Client: A phenylalanine on one of the target's helices has several binder side chains gathered around it. The target is a DUF2344 domain-containing protein from Thermacetogenium phaeum, possibly just one domain of it.

Target sequence: MKTLPWYRLEYAKKGKARFLSHREVMTAFQRALRRAALPLAYSRGFNPRPRLSFGPSLALGVAGMKECLDVELNRVVEAEESLRILNSELPSGLEGRRLELLPPNDPGLGKIVNCAWYRVSLPLSSAGVDVFQPLLRELQDSEGNWDYRKPGDGKVYDLAAGVLECRVLADSTGIYLDFLLKIGSGEVPLRGLLEVLGERAGLPFSLLPAFVERCGIYRRVEGCLVDPFGEIKALWEEDI

Starting minibinder, 67 residues: MTEEQVKEIRDFLRDELGATEEQIDAAIEFLREYQDNNPDKEEESMAELMFMATEFLAKQLIKELKQ

Computed backbone of the complex, before any changes:
Amino acid sequence: MKTLPWYRLEYAKKGKARFLSHREVMTAFQRALRRAALPLAYSRGFNPRPRLSFGPSLALGVAGMKECLDVELNRVVEAEESLRILNSELPSGLEGRRLELLPPNDPGLGKIVNCAWYRVSLPLSSAGVDVFQPLLRELQDSEGNWDYRKPGDGKVYDLAAGVLECRVLADSTGIYLDFLLKIGSGEVPLRGLLEVLGERAGLPFSLLPAFVERCGIYRRVEGCLVDPFGEIKALWEEDI
Amino acid sequence: MTEEQVKEIRDFLRDELGATEEQIDAAIEFLREYQDNNPDKEEESMAELMFMATEFLAKQLIKELKQ
């Protein structure tokens, strides 16, 4: 069977790049890949394009710290050197962090990713834990009414149904709300979750999304979290 | 800023950040004042304008939360 190599790139979307549209991110990577002289494979047809496949959508303004894309190349390359050169061509705020050759039978990002870790960082004193702890306990246990009507389309979501795990913690800089949210099947609107939580906590909702980052994307299966490179991760595991 | 850029920024602030119309107006005014005070700079991209508007509003929220 004849297949060209696919590589998975882990990258960050941070700083000003948080506000690049999906199309702008695609364009930035296509340009950087060409300028790095990577041997891109192209789609067939009248308008050939580099063969890229992105992970789950990321809301505009939310930082992504371990986002992924897959790229098809015409030949195997040295991943570490290729990543270094790619990074020298990426615009500020897009940073490649890991590049690996995929096995021939890799099912693709759309099939493997079914959840993601979001962190909300709030510059509140540790007293904020007392406000959020009972709310997150309700959410975790699917207690109370967590209905949300999305503006414009009238669909009602049960926000709790989209939350796999959540916690609140504090340190000297503030408090953090961690959510493991469903991606794809059973996904609920992140904006809705933040809006309802902010409202119940007595906080202005309008700026909570500005404090959000997606810390990782995963496949959850039978209580385990598996990252896009096949590594088993503990819940809320941070990399340095 | 063009009228199209202003509309797009307003829609983002309203639909993605949930900003009130008062907050949106303040952010647009901030962006216009910035451009007036920096006439020699190249026009900001949409991403830069959204970043600046969001950071302006976030700074105001941080001040309110720390009081």

How do they meet?

Consultant: Every structure and binding effect here is a computed prediction, with no laboratory measurement behind it. That residue is the target's Phe19, touched by the binder's Phe12 in helix 1 and Ala47, Met50, Phe51 and Thr54 in helix 3. Farther along, helix 3 lies against the target's Phe211, Leu207, Pro204, Pro123 and Leu124. Each round is compared with the parent sequence, the best design so far.

Client: Would F51E be expected to help or hurt the interaction?

Consultant: Hurt. The binder's Phe51 rests against the target's Gly15, Lys16 and Phe19, and with glutamate the binder cannot be placed reliably. A negative charge near lysine seems attractive, but probably cannot replace the ring's broad surface.

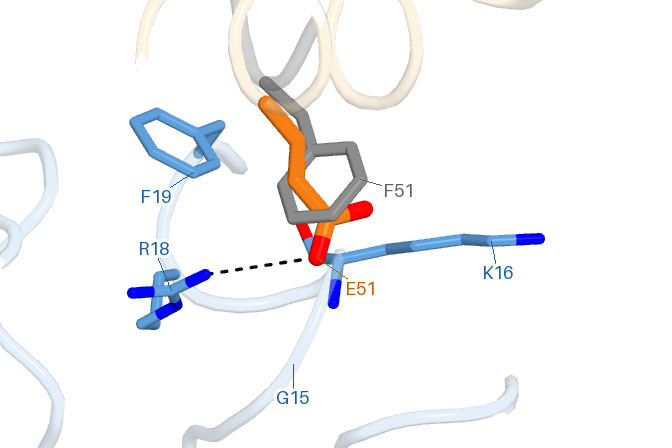
F51E beside the target's Gly15, Lys16, Arg18 and Phe19, with the old side chain gray, the new one orange and target residues blue. Throughout, dashed lines are the polar contacts of just the one model drawn; a bond that most other predictions lack is treated as absent in the text.

Client: Should M50L be considered a downgrade from the parent sequence?

Consultant: No, a predicted upgrade, and it is carried forward. In helix 3, methionine touches the target's Phe19 and Leu60, whereas leucine touches only Phe19. The contacts alone don't explain the gain, though a less flexible side chain may cost less to hold in place.

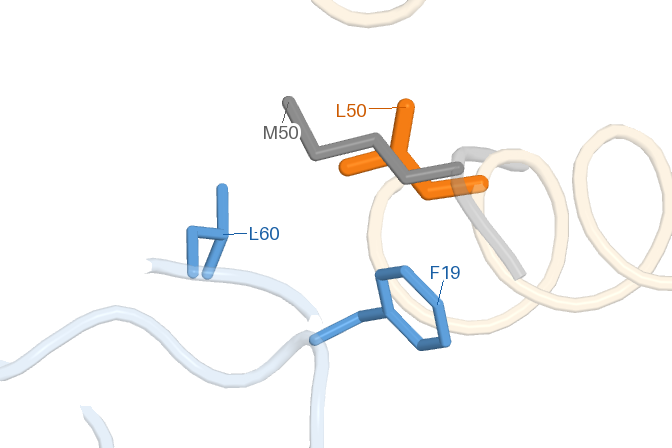
M50L with the target's Phe19 and Leu60.

Client: How does A47G with L57D stack up on binding?

Consultant: Far behind in the predictions, so both are dropped. The binder's Ala47 sits on the target's Phe19 and its Leu57 on Leu207, but the variant has no dependable bound arrangement. Glycine may loosen helix 3, and aspartate puts charge into an oily contact. Either could be responsible.

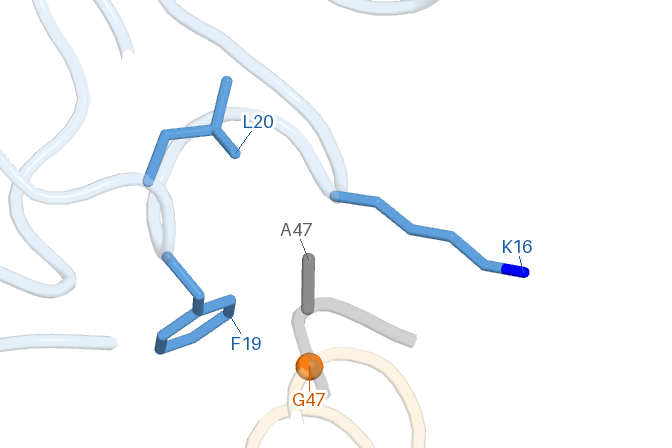
A47G with the target's Lys16, Phe19 and Leu20.

Client: Would F51D help or hurt?

Consultant: Hurt, as modelled. Aspartate keeps the target's Lys16 and Phe19, loses Gly15 and forms a salt bridge with Arg18. The binder's Glu48 also pairs with Lys16, and its Thr54 reaches Ala210. As with glutamate, charge seems a poor trade for the ring, even with these added contacts.

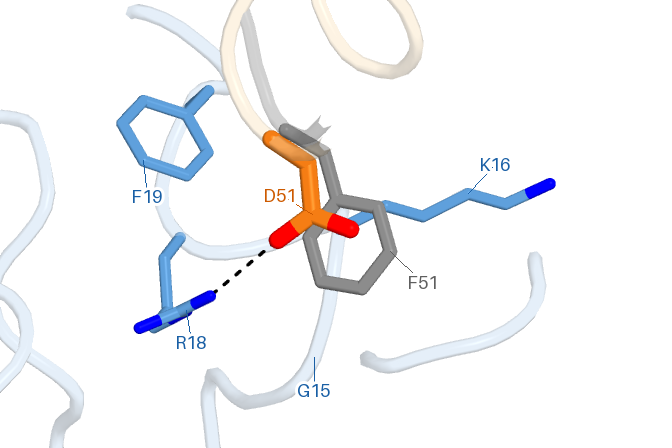
F51D among the target's Gly15, Lys16, Arg18 and Phe19.

Client: Is F51Y a downgrade?

Consultant: No, it is a computed upgrade and joins the parent sequence. Tyrosine keeps the ring against the target's Gly15, Lys16 and Phe19. Its hydroxyl may suit these partly polar surroundings, but no new hydrogen bond appears to account for the gain.

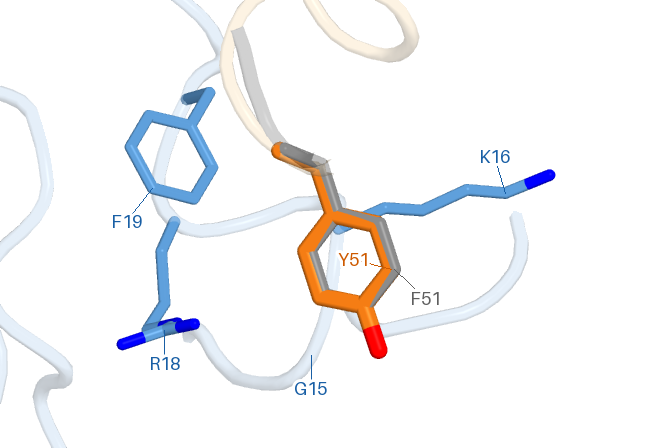
F51Y with the target's Gly15, Lys16, Arg18 and Phe19.

Client: Where does Y51F with A58N stand against the parent sequence?

Consultant: Behind it on predicted binding. The restored phenylalanine touches the target's Lys16 and Phe19 but misses Gly15. Asparagine meets Phe211 as alanine does, and the binder's Leu61 picks up Leu208. Undoing the tyrosine could explain the decline, so the cost of a polar amide against Phe211 remains uncertain.

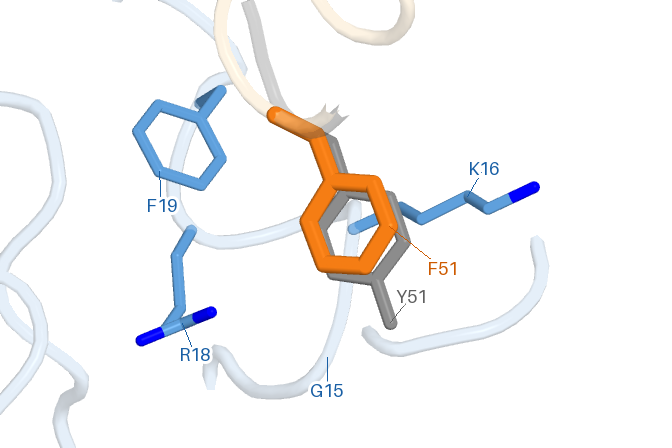
Y51F with the target's Gly15, Lys16, Arg18 and Phe19.

Client: Would E48S with L65R help or hurt?

Consultant: Hurt badly, the predictions say. The binder's Glu48 salt bridge to the target's Lys16 becomes a serine hydrogen bond. Near the end of helix 3, arginine keeps the target's Leu124 but trades Pro204 for Phe205. The binder's Leu17 and Leu61 both leave Leu207, shifting toward Leu208 and Phe205 respectively. The lost charge pair and the new charge on a nonpolar patch are both plausible causes.

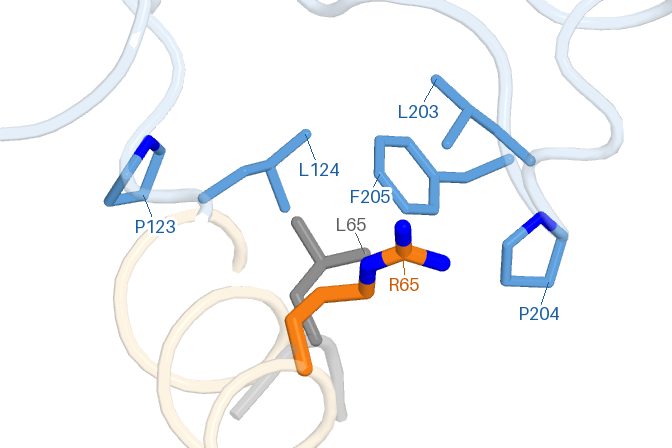
L65R with the target's Pro123, Leu124, Leu203, Pro204 and Phe205.

Client: Does L50V count as a downgrade?

Consultant: Yes, a large predicted one. Leucine lies against the target's Phe19, while valine leaves the binder's placement uncertain. Valine is shorter than leucine or methionine and branches next to the backbone, so it may both fall short of the ring and strain the helix.

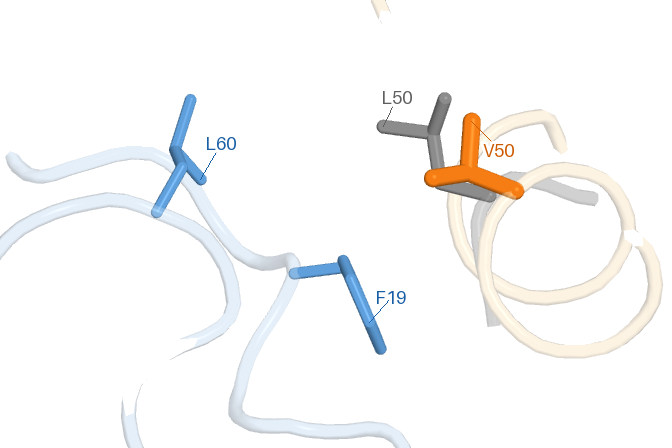
L50V with the target's Phe19 and Leu60.

Client: How does A58F compare?

Consultant: It is computed to be far behind. Like alanine, the new ring touches the target's Phe211, but its neighbors move. The binder's Ile62 loses Phe211, its Leu61 leaves Pro204 and Leu207, and both its Leu61 and Leu65 meet Phe205. The ring may be too bulky here, and a new backbone hydrogen bond from the binder's Gly18 to the target's Ser206 doesn't compensate.

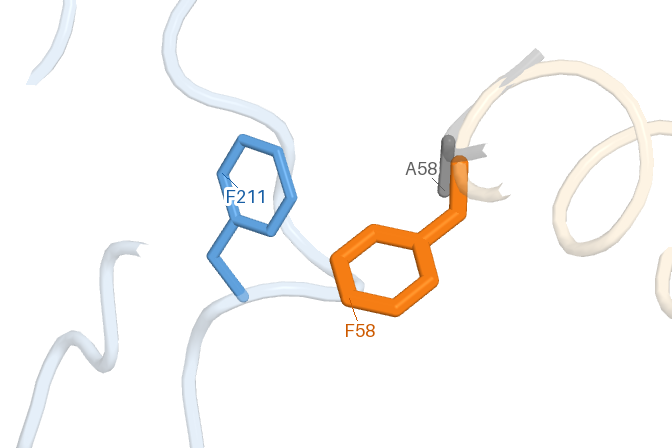
A58F beside the target's Phe211.

Client: Would F12Y with A58V help or hurt?

Consultant: Help, by prediction, and both are kept. In helix 1, tyrosine retains phenylalanine's contacts with the target's Phe19 and Leu60 and adds a hydrogen bond to the Leu60 backbone. Valine stays on Phe211 with only modest extra bulk. The binder's Leu17 loses Leu207 and its Ile62 loses Phe211. The hydrogen bond is an appealing explanation, but neither substitution is tested alone.

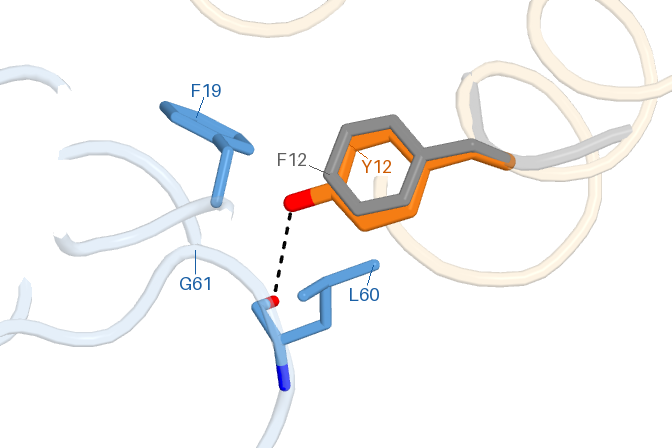
F12Y with the target's Phe19, Leu60 and Gly61.

Client: Should E16Q be seen as a downgrade?

Consultant: No, essentially a lateral move in the predictions, and it isn't adopted. Glutamate and glutamine at this helix 1 position both just graze the target's Arg191 and Pro209, so the charge probably contributes little.

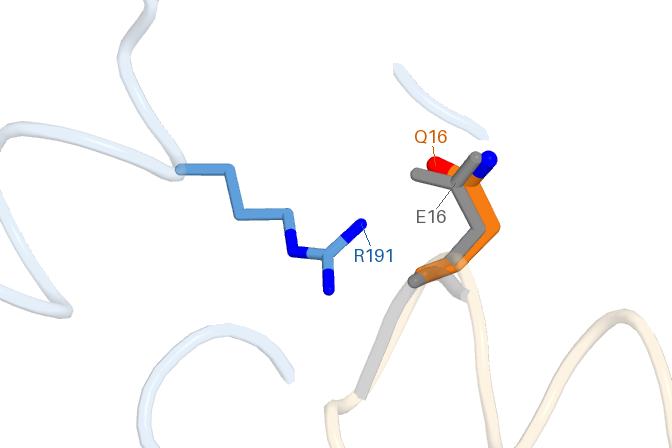
E16Q near the target's Arg191.

Client: How does A19V stack up?

Consultant: Far behind on modelled binding. The binder's Ala19, in the loop after helix 1, only brushes the target's Ser206, and valine makes no lasting contact. So faint a contact hardly explains the loss. A larger side chain may distort the loop.

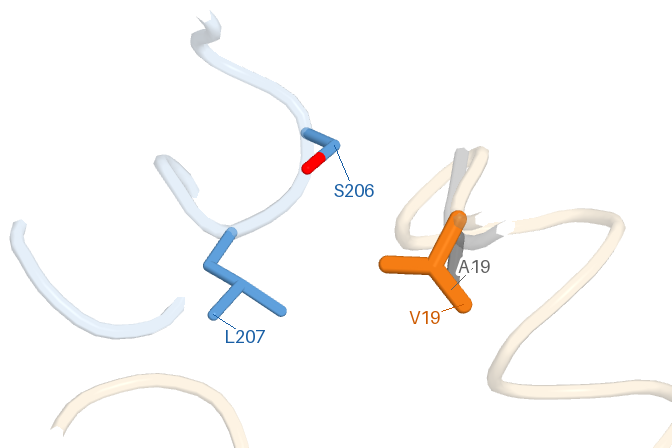
A19V near the target's Ser206 and Leu207.

Client: Would A26G with L61V help or hurt?

Consultant: They are predicted to help, and both enter the parent sequence. Position 26, in helix 2, stays off the target with either residue. At the binder's position 61, valine keeps the target's Leu207 and exchanges Phe211 for Phe205, while the binder's Leu65 gains Pro123. The smaller side chain may let the helix end settle better, though an indirect effect of glycine can't be excluded.

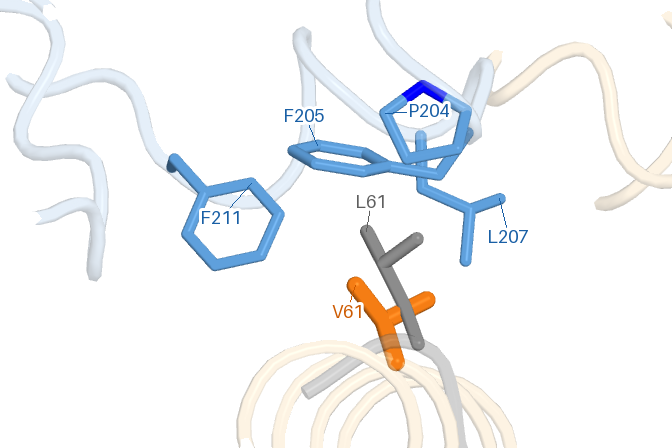
L61V with the target's Pro204, Phe205, Leu207 and Phe211.

Client: Is L50Q with Y51F a downgrade?

Consultant: Yes, a steep computed one. Glutamine still touches the target's Phe19, and phenylalanine keeps tyrosine's contacts with Gly15, Lys16 and Phe19, but the binder's Ala47 loses Leu20. A polar amide probably suits Phe19 less than leucine does, although removing the tyrosine may share the blame.

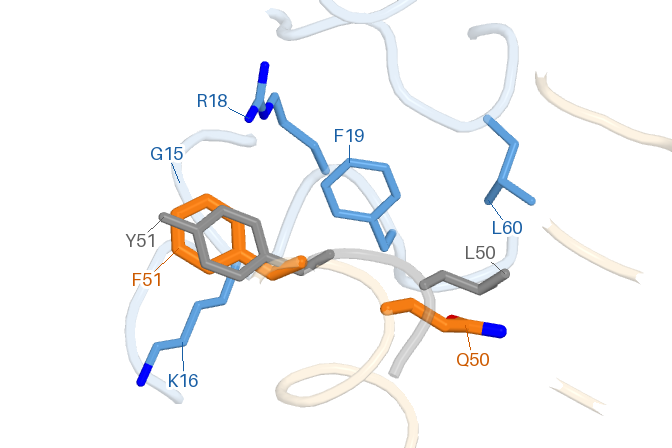
L50Q and Y51F with the target's Gly15, Lys16, Arg18, Phe19 and Leu60.

Client: Where does A19S stand?

Consultant: Behind the parent sequence in predicted binding, though by less than valine trails its own. Alanine and serine both skim the target's Ser206 and Leu207, so contacts offer no explanation. Both results suggest that this binder loop prefers a small nonpolar side chain.

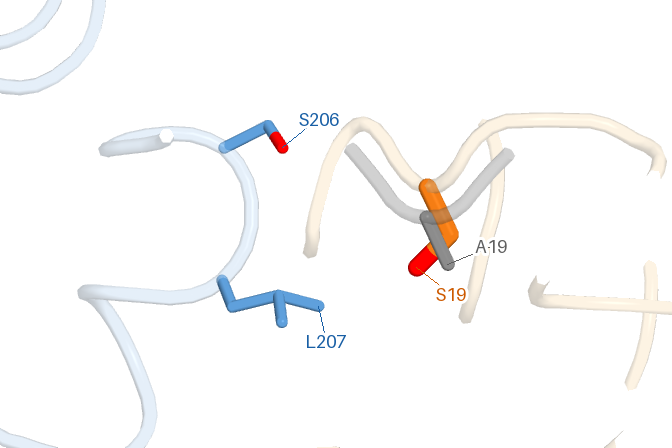
A19S near the target's Ser206 and Leu207.

Client: Would I9V with E43P help or hurt?

Consultant: Neither, really, as far as the predictions go, so the parent sequence stands. Position 9 is in helix 1 and position 43 in a loop, and neither engages the target steadily before or after.

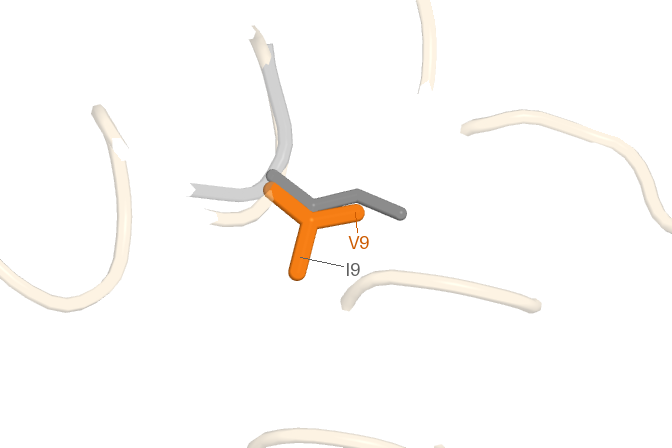
I9V, with no target residue close enough to draw.

Client: Which design is best overall, and what does this target want?

Consultant: The best carries F12Y, A26G, M50L, F51Y, A58V and L61V. It is predicted to bind far better than the start, with a confidently modelled interface.

Final sequence: MTEEQVKEIRDYLRDELGATEEQIDGAIEFLREYQDNNPDKEEESMAELLYMATEFLVKQVIKELKQ

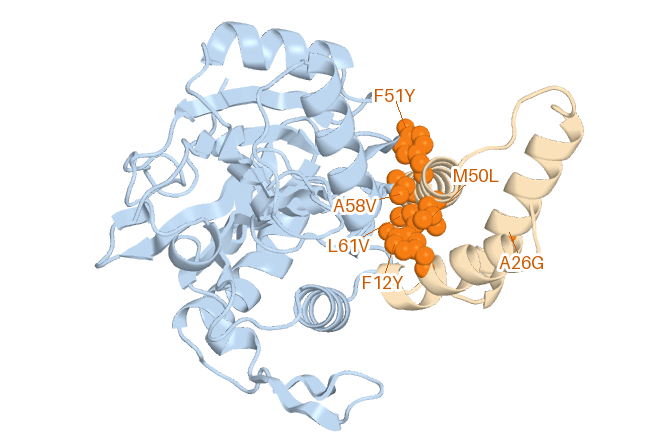
The final complex, with the target pale blue, the binder pale orange and side chains that differ from the start as orange spheres.

Consultant: The predictions favor surrounding the target's Phe19 with leucine at binder position 50 and an aromatic ring, preferably tyrosine, at 51, supported by Ala47 and Thr54. Tyrosine at 12 adds a hydrogen bond to the target's Leu60 backbone, though its own benefit is unproven.

Against the target's Phe211, Leu207 and Phe205, they favor compact nonpolar residues, with valine at binder positions 58 and 61, each adopted as part of a pair. The binder's Leu17, Leu57, Ile62 and Leu65 extend this oily surface. Its Glu55 forms a salt bridge with the target's Arg18, while its Asp15 and Gly18 make backbone hydrogen bonds to the target's Arg191 and Ser206.

In the binder, the predictions argue against acids at 51, valine at 50, phenylalanine at 58, and valine or serine in place of Ala19. Charge at 57 or 65 and glutamine at 50 also look unfavorable, but that evidence comes only from paired substitutions.